User: The starting design is an 84-residue minibinder against a polyhydroxyalkanoic acid system protein from Burkholderiales.

Target: MSDIRIRREHDLGLDVARAVADDWAEQCRTQFDMQCRIVRGESSDTVEFRRSGVNGRLVVAADHFDLDAKLGFLLGAFSKTIEREIRSNLDQQLARHAGDAKKSG

Starting binder: SKNFFRVARRLARRLHREIGDPAIRRLLRKIIRVASKIIAAPGPDERLMRQLAGLLKQMPGLFRNYPDAFRDFIRGLILYGAAD

This is the structural model for those sequences.
Amino acid sequence: MSDIRIRREHDLGLDVARAVADDWAEQCRTQFDMQCRIVRGESSDTVEFRRSGVNGRLVVAADHFDLDAKLGFLLGAFSKTIEREIRSNLDQQLARHAGDAKKSG
Amino acid sequence: SKNFFRVARRLARRLHREIGDPAIRRLLRKIIRVASKIIAAPGPDERLMRQLAGLLKQMPGLFRNYPDAFRDFIRGLILYGAAD
């Protein structure tokens, strides 16, 4: 059972959504020392992210992101706070890239 | 491994030195005390760990006016406390 589940709708299209996810993954690597593995698909990508106490994935689609994560026992005490921070970060990344989708269109 | 609890205690002690709010200081003292008991225990103690989890859950509400301090506490736990 996932401690964190986030669905975030968007209208960026897959190419821009991939750029958002790449930036998000790099931020996770540099800020939280996470290992991130990207599995490319035809209609979606999956970013698997993990480190001690955190395992999760981000599904990257043309019109939405789906994130789920499991937290170790004590980090689970902060699951609402961690979820809110992740949602805020995704909103910020989406806003940053919104101009890219409009320019490319 | 008791690394998570040592890191949590260290971070809580740091915040206790920096923040004057009496309710926050009271919560931080409880976190420090329970973490110390877990560190000293001869083996895993589920009751103490549930107590610590309950105390940690109170932090977001009490730290409403100290969002940077709370974020730094969480970040520190993730970076240094989850390494088992």
């Amino acid at each position: 059972m996932s401690d964190i589940r986030i669905r975030r709708e968007h209208d960026l299209g897959l190419d821009v959504a991939r750029a958002v996810a790449d930036d998000w993954a790099e931020q996770c690597r540099t800020q939280f020392d996470m290992q991130c593995r990207i599995v490319r698909g035809e209609s979606s990508d999956t970013v698997e992210f993990r480190r001690s106490g955190v395992n999760g994935r981000l599904v990257v689609a043309a019109d939405h992101f789906d994130l789920d994560a499991k937290l170790g026992f004590l980090l689970g005490a902060f699951s609402k706070t961690i979820e809110r921070e992740i949602r805020s970060n995704l909103d910020q990344q989406l806003a940053r890239h919104a101009g890219d989708a409009k320019k490319s269109g | 491994s008791k690394n998570f609890f040592r890191v949590a205690r260290r971070l809580a002690r740091r915040l206790h030195r920096e923040i004057g709010d009496p309710a926050i200081r009271r919560l931080l003292r409880k976190i420090i005390r329970v973490a110390s008991k877990i560190i000293a225990a001869p083996g895993p103690d589920e009751r103490l760990m549930r107590q610590l989890a309950g105390l940690l859950k109170q932090m977001p509400g009490l730290f409403r006016n100290y969002p940077d301090a709370f974020r730094d506490f969480i970040r520190g736990l993730i970076l240094y406390g989850a390494a088992d």

How does it sit on the target?

Model: It has no reliably predicted placement, so its contacts are unknown. All structures and binding effects here are computed rather than measured.

User: How does D84E change affinity?

Model: It is predicted to stay about level. The binder's terminal loop residue lengthens but keeps its negative charge, and the placement remains uncertain.

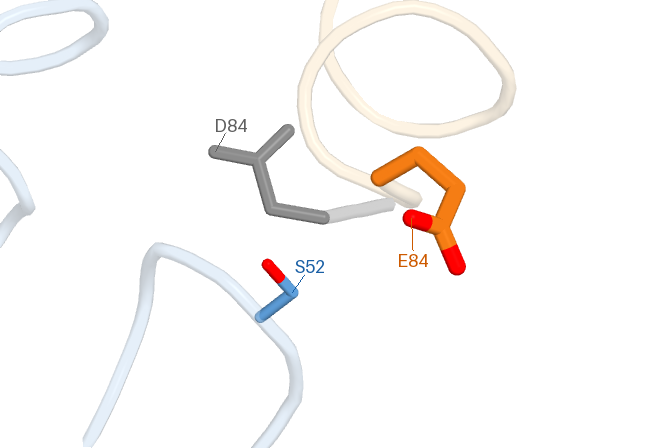
D84E near target Ser52, with the old side chain gray, the new one orange and the target blue. Throughout, dashed lines are the polar contacts of just the one model drawn; the text counts only contacts that most of the models share.

User: What happens to predicted affinity with R50P?

Model: It holds steady. Proline removes a positive charge from helix 3 and can strain a helix, but neither version docks clearly enough to assign contacts.

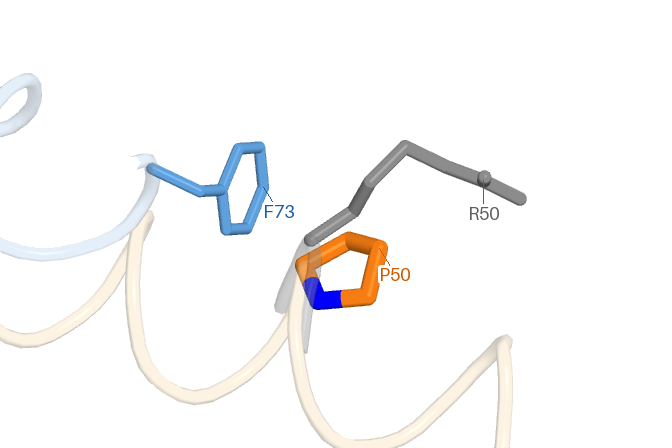
R50P with target Phe73.

User: Summarise the binding consequence of M49Q.

Model: Essentially unaltered predicted binding. A polar amide replaces a hydrophobic side chain in helix 3, leaving the interface unresolved.

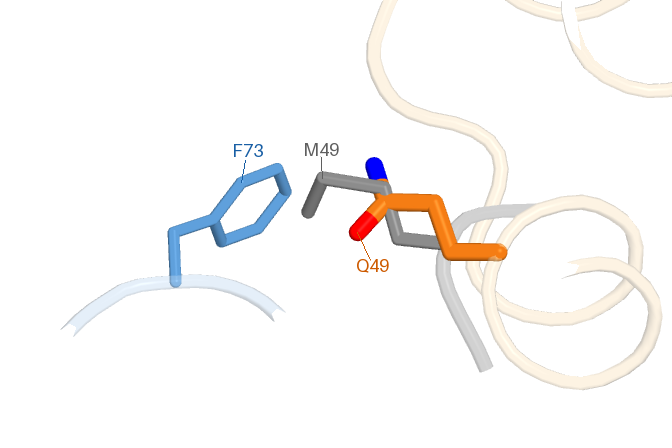
M49Q with target Phe73.

User: Would you expect G61R to destabilise the complex?

Model: No, its modelled stability stays about the same. Arginine adds charge to helix 3 and generally suits helices better than glycine, but no definite binding mode emerges.

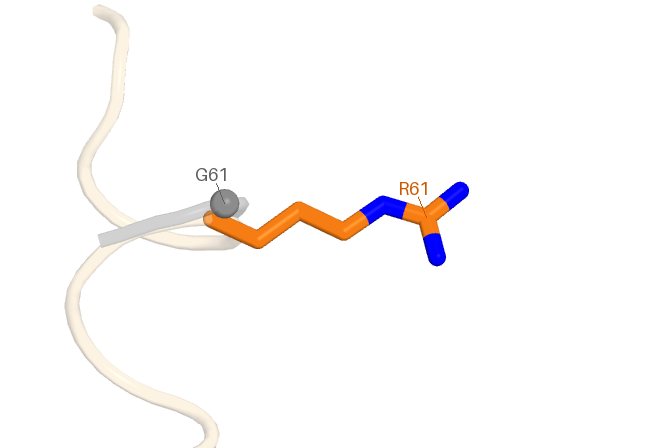
G61R, with no target residue near enough to draw.

User: In which direction does K57D push binding?

Model: Nowhere much, in the prediction. Reversing this helix 3 charge leaves the docking unsettled, and the starting design remains the current lead.

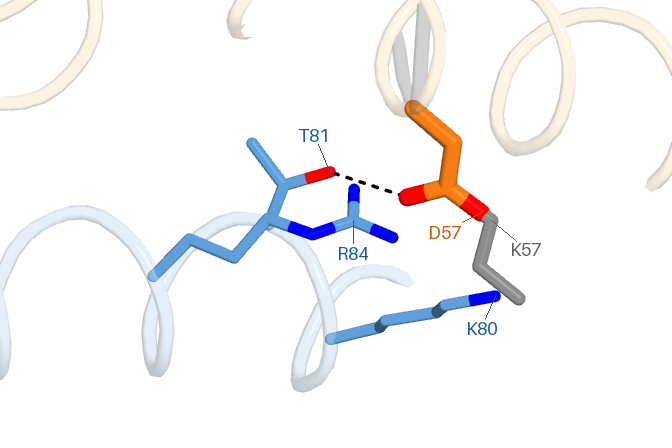
K57D, with the old binder laid onto the new pose beside target Lys80, Thr81 and Arg84.

User: Does I74V improve on the current lead?

Model: Yes, predicted binding improves, and the change is kept. The binder now has a defined placement, with Val74 in helix 4 against the target's helical Phe78, Thr81 and Ile82. Valine suits this largely hydrophobic patch, though without reliable contacts for isoleucine, its advantage is unexplained.

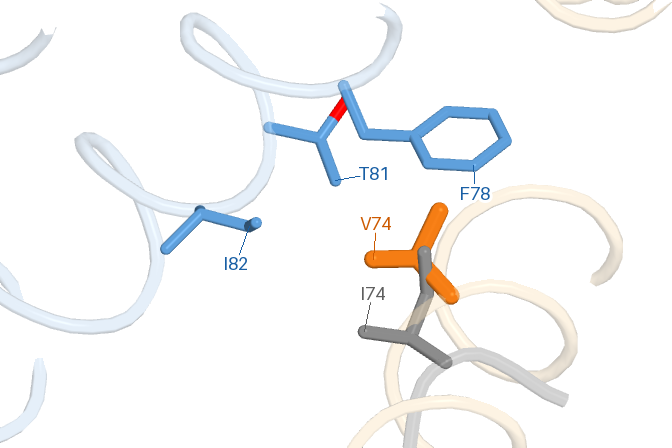
I74V with target Phe78, Thr81 and Ile82.

User: How does M49Y+A53L change affinity?

Model: Little difference is predicted, so neither change is kept. In helix 3, position 49 switches from target Leu74 to Phe73, while position 53 moves from target Phe73 to Leu74 and Ala77. Binder Val74 loses target Thr81. The larger side chains seem merely to redistribute packing.

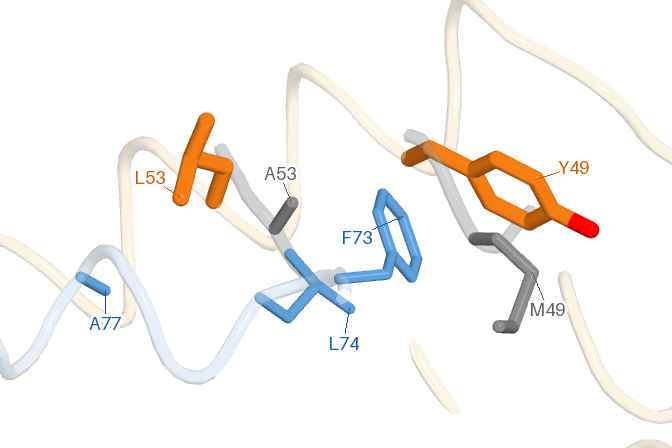
M49Y+A53L with target Phe73, Leu74 and Ala77.

User: Describe the effect of I78D on affinity.

Model: Predicted affinity falls sharply, so Ile78 stays. From helix 4, it nestles against target Phe32 and Ile82 and makes a backbone hydrogen bond to target Arg51. With aspartate, the binder no longer docks reliably, plausibly because burying a charge among hydrophobic groups is costly.

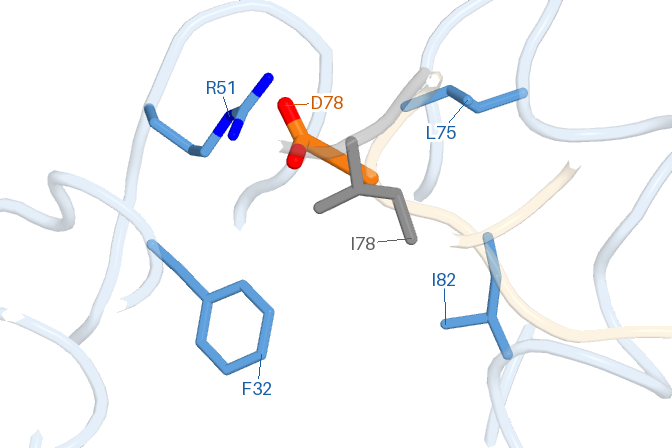
I78D laid onto the earlier pose, with target Phe32, Arg51, Leu75 and Ile82.

User: What does R75D mean for binding?

Model: Much the same predicted binding, so Arg75 stays. This helix 4 arginine only grazes target Gln31, while aspartate sits near the similarly charged target Glu85. Any repulsion appears to cost little here.

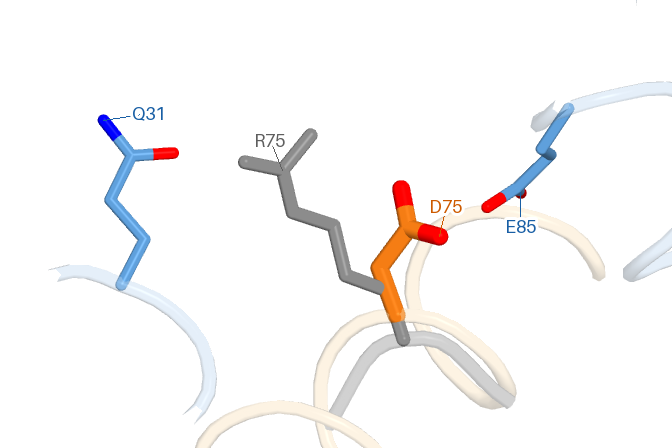
R75D with target Gln31 and Glu85.

User: Would L56M destabilise the complex?

Model: No, expected stability is similar, and the current lead stands. Leu56 in helix 3 touches target Leu74 and Phe78. Methionine keeps only the latter contact, but may be an adequate hydrophobic substitute.

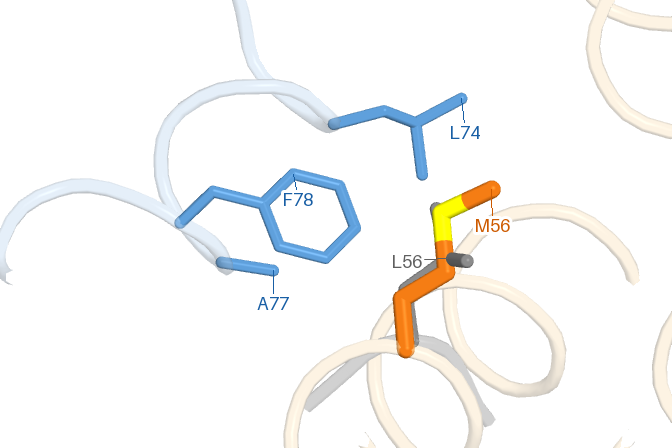
L56M with target Leu74, Ala77 and Phe78.

User: Which way does L79K push binding?

Model: Upward in the prediction, and it joins the current lead. Leucine in helix 4 skims target Gln31, Phe32 and Arg51, and lysine only brushes Gln31 and Arg51. However, binder Arg75 now rests against target Glu85 and forms a salt bridge with it, so the benefit may be indirect.

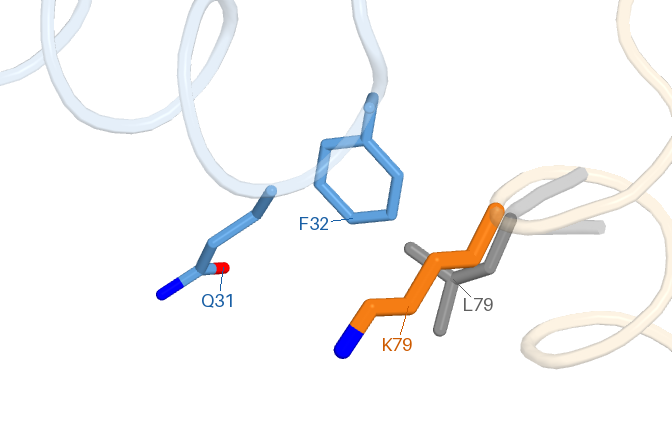
L79K with target Gln31 and Phe32.

User: Does R75N+A83K bind better than the current lead?

Model: No, predicted binding declines, and both changes are dropped. Short, neutral Asn75 loses the salt bridge, only grazing target Phe32 and Glu85. In the binder's terminal loop, Ala83 brushes target Ser52, whereas lysine finds no lasting partner. The lost bridge is a plausible cause, since R75D had none to lose, but this round cannot separate the two changes.

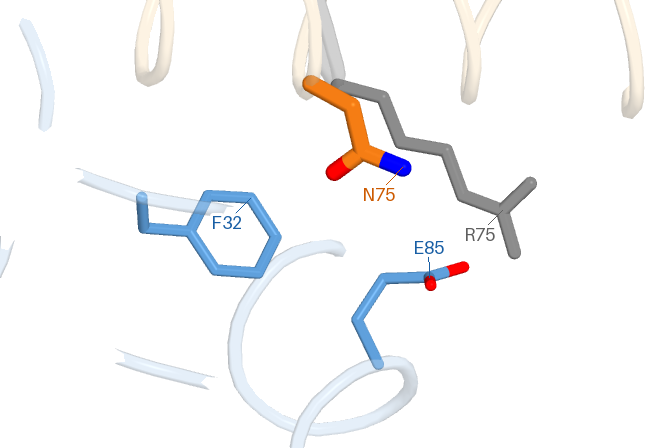
R75N with target Phe32 and Glu85.

User: How does V74F change affinity?

Model: It is predicted to stay about the same, so valine remains. Val74 currently contacts target Phe78 and Thr81, and phenylalanine adds Ile82 and Glu85. Binder Leu77 also gains target Phe78, and binder Ile78 gains target Leu75. Meanwhile, binder Met49 and Leu52 lose target Leu74, and binder Lys57 loses target Ala77. A large ring fits, but gains along helix 4 seem offset along helix 3.

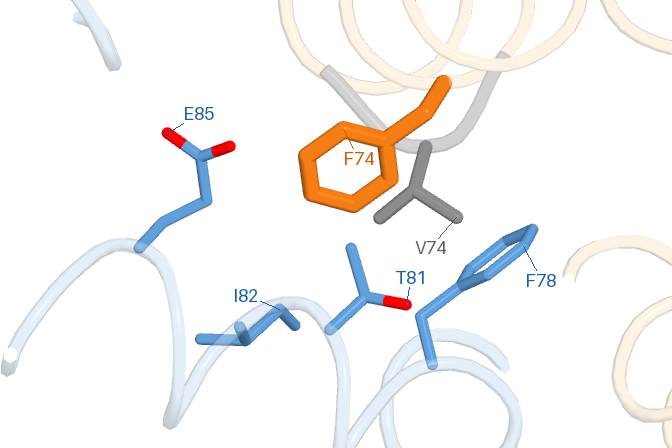
V74F with target Phe78, Thr81, Ile82 and Glu85.

User: What happens to affinity with M49E+A53H?

Model: Predicted affinity rises, and both changes carry forward. Glu49 gives up methionine's packing against target Leu74, only skimming it and Phe73. His53 keeps alanine's contact with target Phe73 and adds Leu74 and Ala77. Elsewhere, binder Val74 trades target Thr81 for Ile82, binder Arg75 shifts its packing from target Glu85 to Phe32, and binder Leu77 gains target Phe78. Histidine's ring may cover the patch better, but neither change can be credited alone.

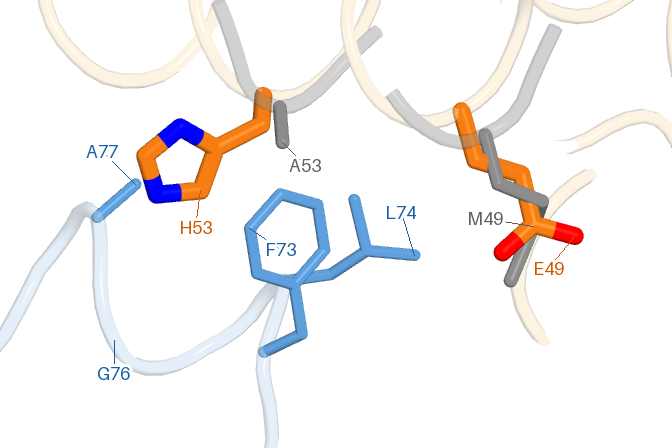
M49E+A53H with target Phe73, Leu74, Gly76 and Ala77.

User: Summarise the consequence of L56F.

Model: Enhanced predicted binding, so it is kept. In the current lead, Leu56 lies against target Phe78, while phenylalanine reaches target Ala77 as well. A broad, rigid ring probably covers this hydrophobic surface better than leucine or flexible methionine.

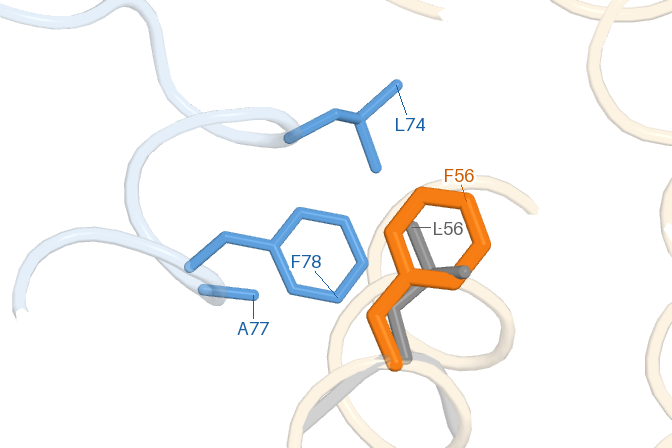
L56F with target Leu74, Ala77 and Phe78.

User: Would you expect A82S to destabilise the complex?

Model: No, computed stability hardly moves, and alanine stays. This loop residue goes from packing against target Arg51 to lightly touching Arg51 and Ser52, suggesting that the packing contributes little.

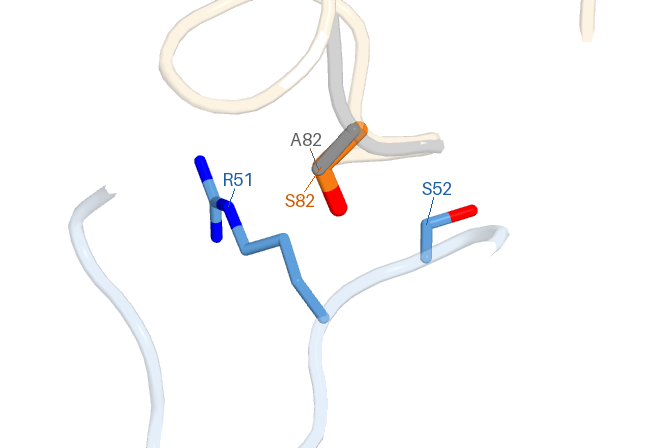
A82S with target Arg51 and Ser52.

User: In which direction does F4M push binding?

Model: Downward in the prediction, so Phe4 stays. Its ring extends from helix 1 onto target Leu74 and Leu75, whereas methionine meets target Ser52 instead. Binder Lys79 also loses its hydrogen bond to the backbone of target Thr30. Binder His53 gains a hydrogen bond to target Ala77's backbone, binder Gly81 a backbone hydrogen bond to target Ser52, and binder Ile78 a contact with target Val54, but these apparently cannot compensate.

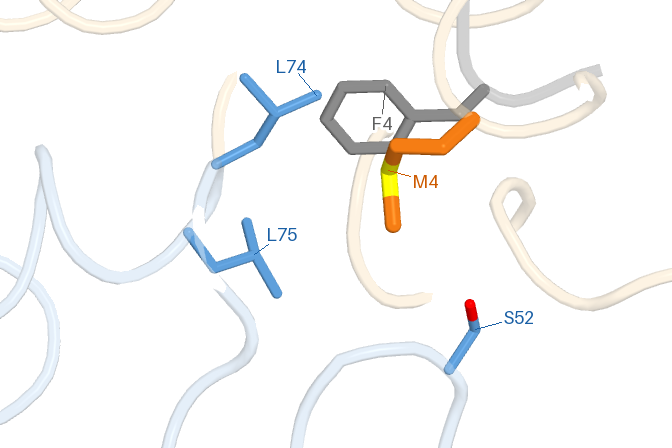
F4M with target Ser52, Leu74 and Leu75.

User: Does F70N improve on the current lead?

Model: Yes, modelled binding improves, and the change is kept. Phe70 in helix 4 leans on target Phe78 and Thr81, while asparagine hydrogen-bonds to that threonine. Binder Val74, Arg75 and Ile78 gain packing with target Thr81, Gln31 and Val54, respectively, and binder Ala82 loses target Arg51. A smaller polar group may suit the threonine's hydroxyl and let the helix settle.

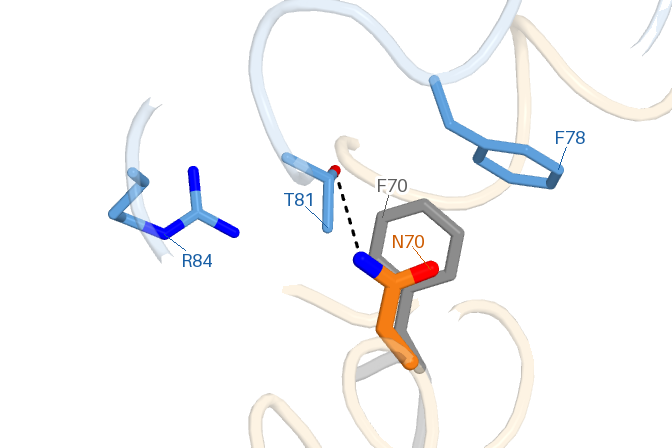
F70N with target Phe78, Thr81 and Arg84.

User: How does L77N change affinity?

Model: It is predicted to lower it greatly, so Leu77 stays. This helix 4 leucine spans target Leu75 and Phe78, and asparagine retains only Phe78. Binder Phe56, Met59 and Val74 also lose target Leu74, Phe78 and Ile82, respectively. A polar amide in this hydrophobic cluster probably loosens the surrounding packing.

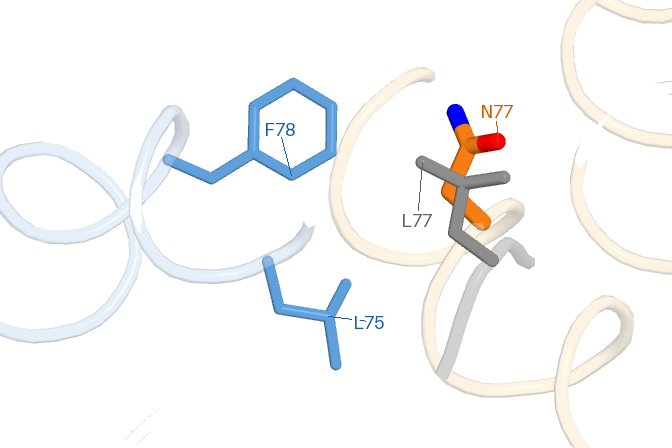
L77N with target Leu75 and Phe78.

User: Which design ranks best overall?

Model: The one carrying M49E+A53H+L56F+F70N+I74V+L79K. Its predicted binding is far better than the starting design's, and its interface is modelled with confidence.

Its sequence: SKNFFRVARRLARRLHREIGDPAIRRLLRKIIRVASKIIAAPGPDERLERQLHGLFKQMPGLFRNYPDANRDFVRGLIKYGAAD

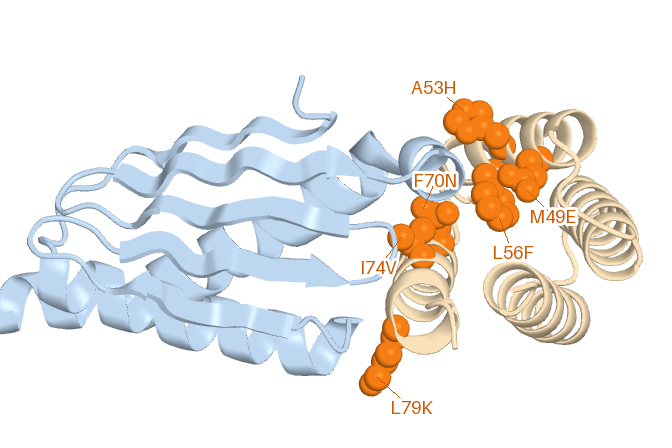
The final complex, with the target pale blue, the binder pale orange and side chains that differ from the start as orange spheres.

User: What does this target want from a binder?

Model: The predictions favor hydrophobic cover for the target's helical Phe73, Leu74, Leu75, Ala77, Phe78 and Ile82, along with Phe32. On the binder, that means nonpolar Leu77 and Ile78, aromatic rings at 4 and 56, and valine or phenylalanine at 74. His53 is favored together with Glu49.

Around that core, they favor polar partners: binder Asn70 for target Thr81, binder Arg75 for target Glu85, and binder Lys79 for the backbone of target Thr30. Binder residues 78 and 79 also make backbone hydrogen bonds to Arg51 in a target strand.

They argue most strongly against putting an amide at binder position 77 or a negative charge at 78, and also against F4M and the R75N+A83K pair.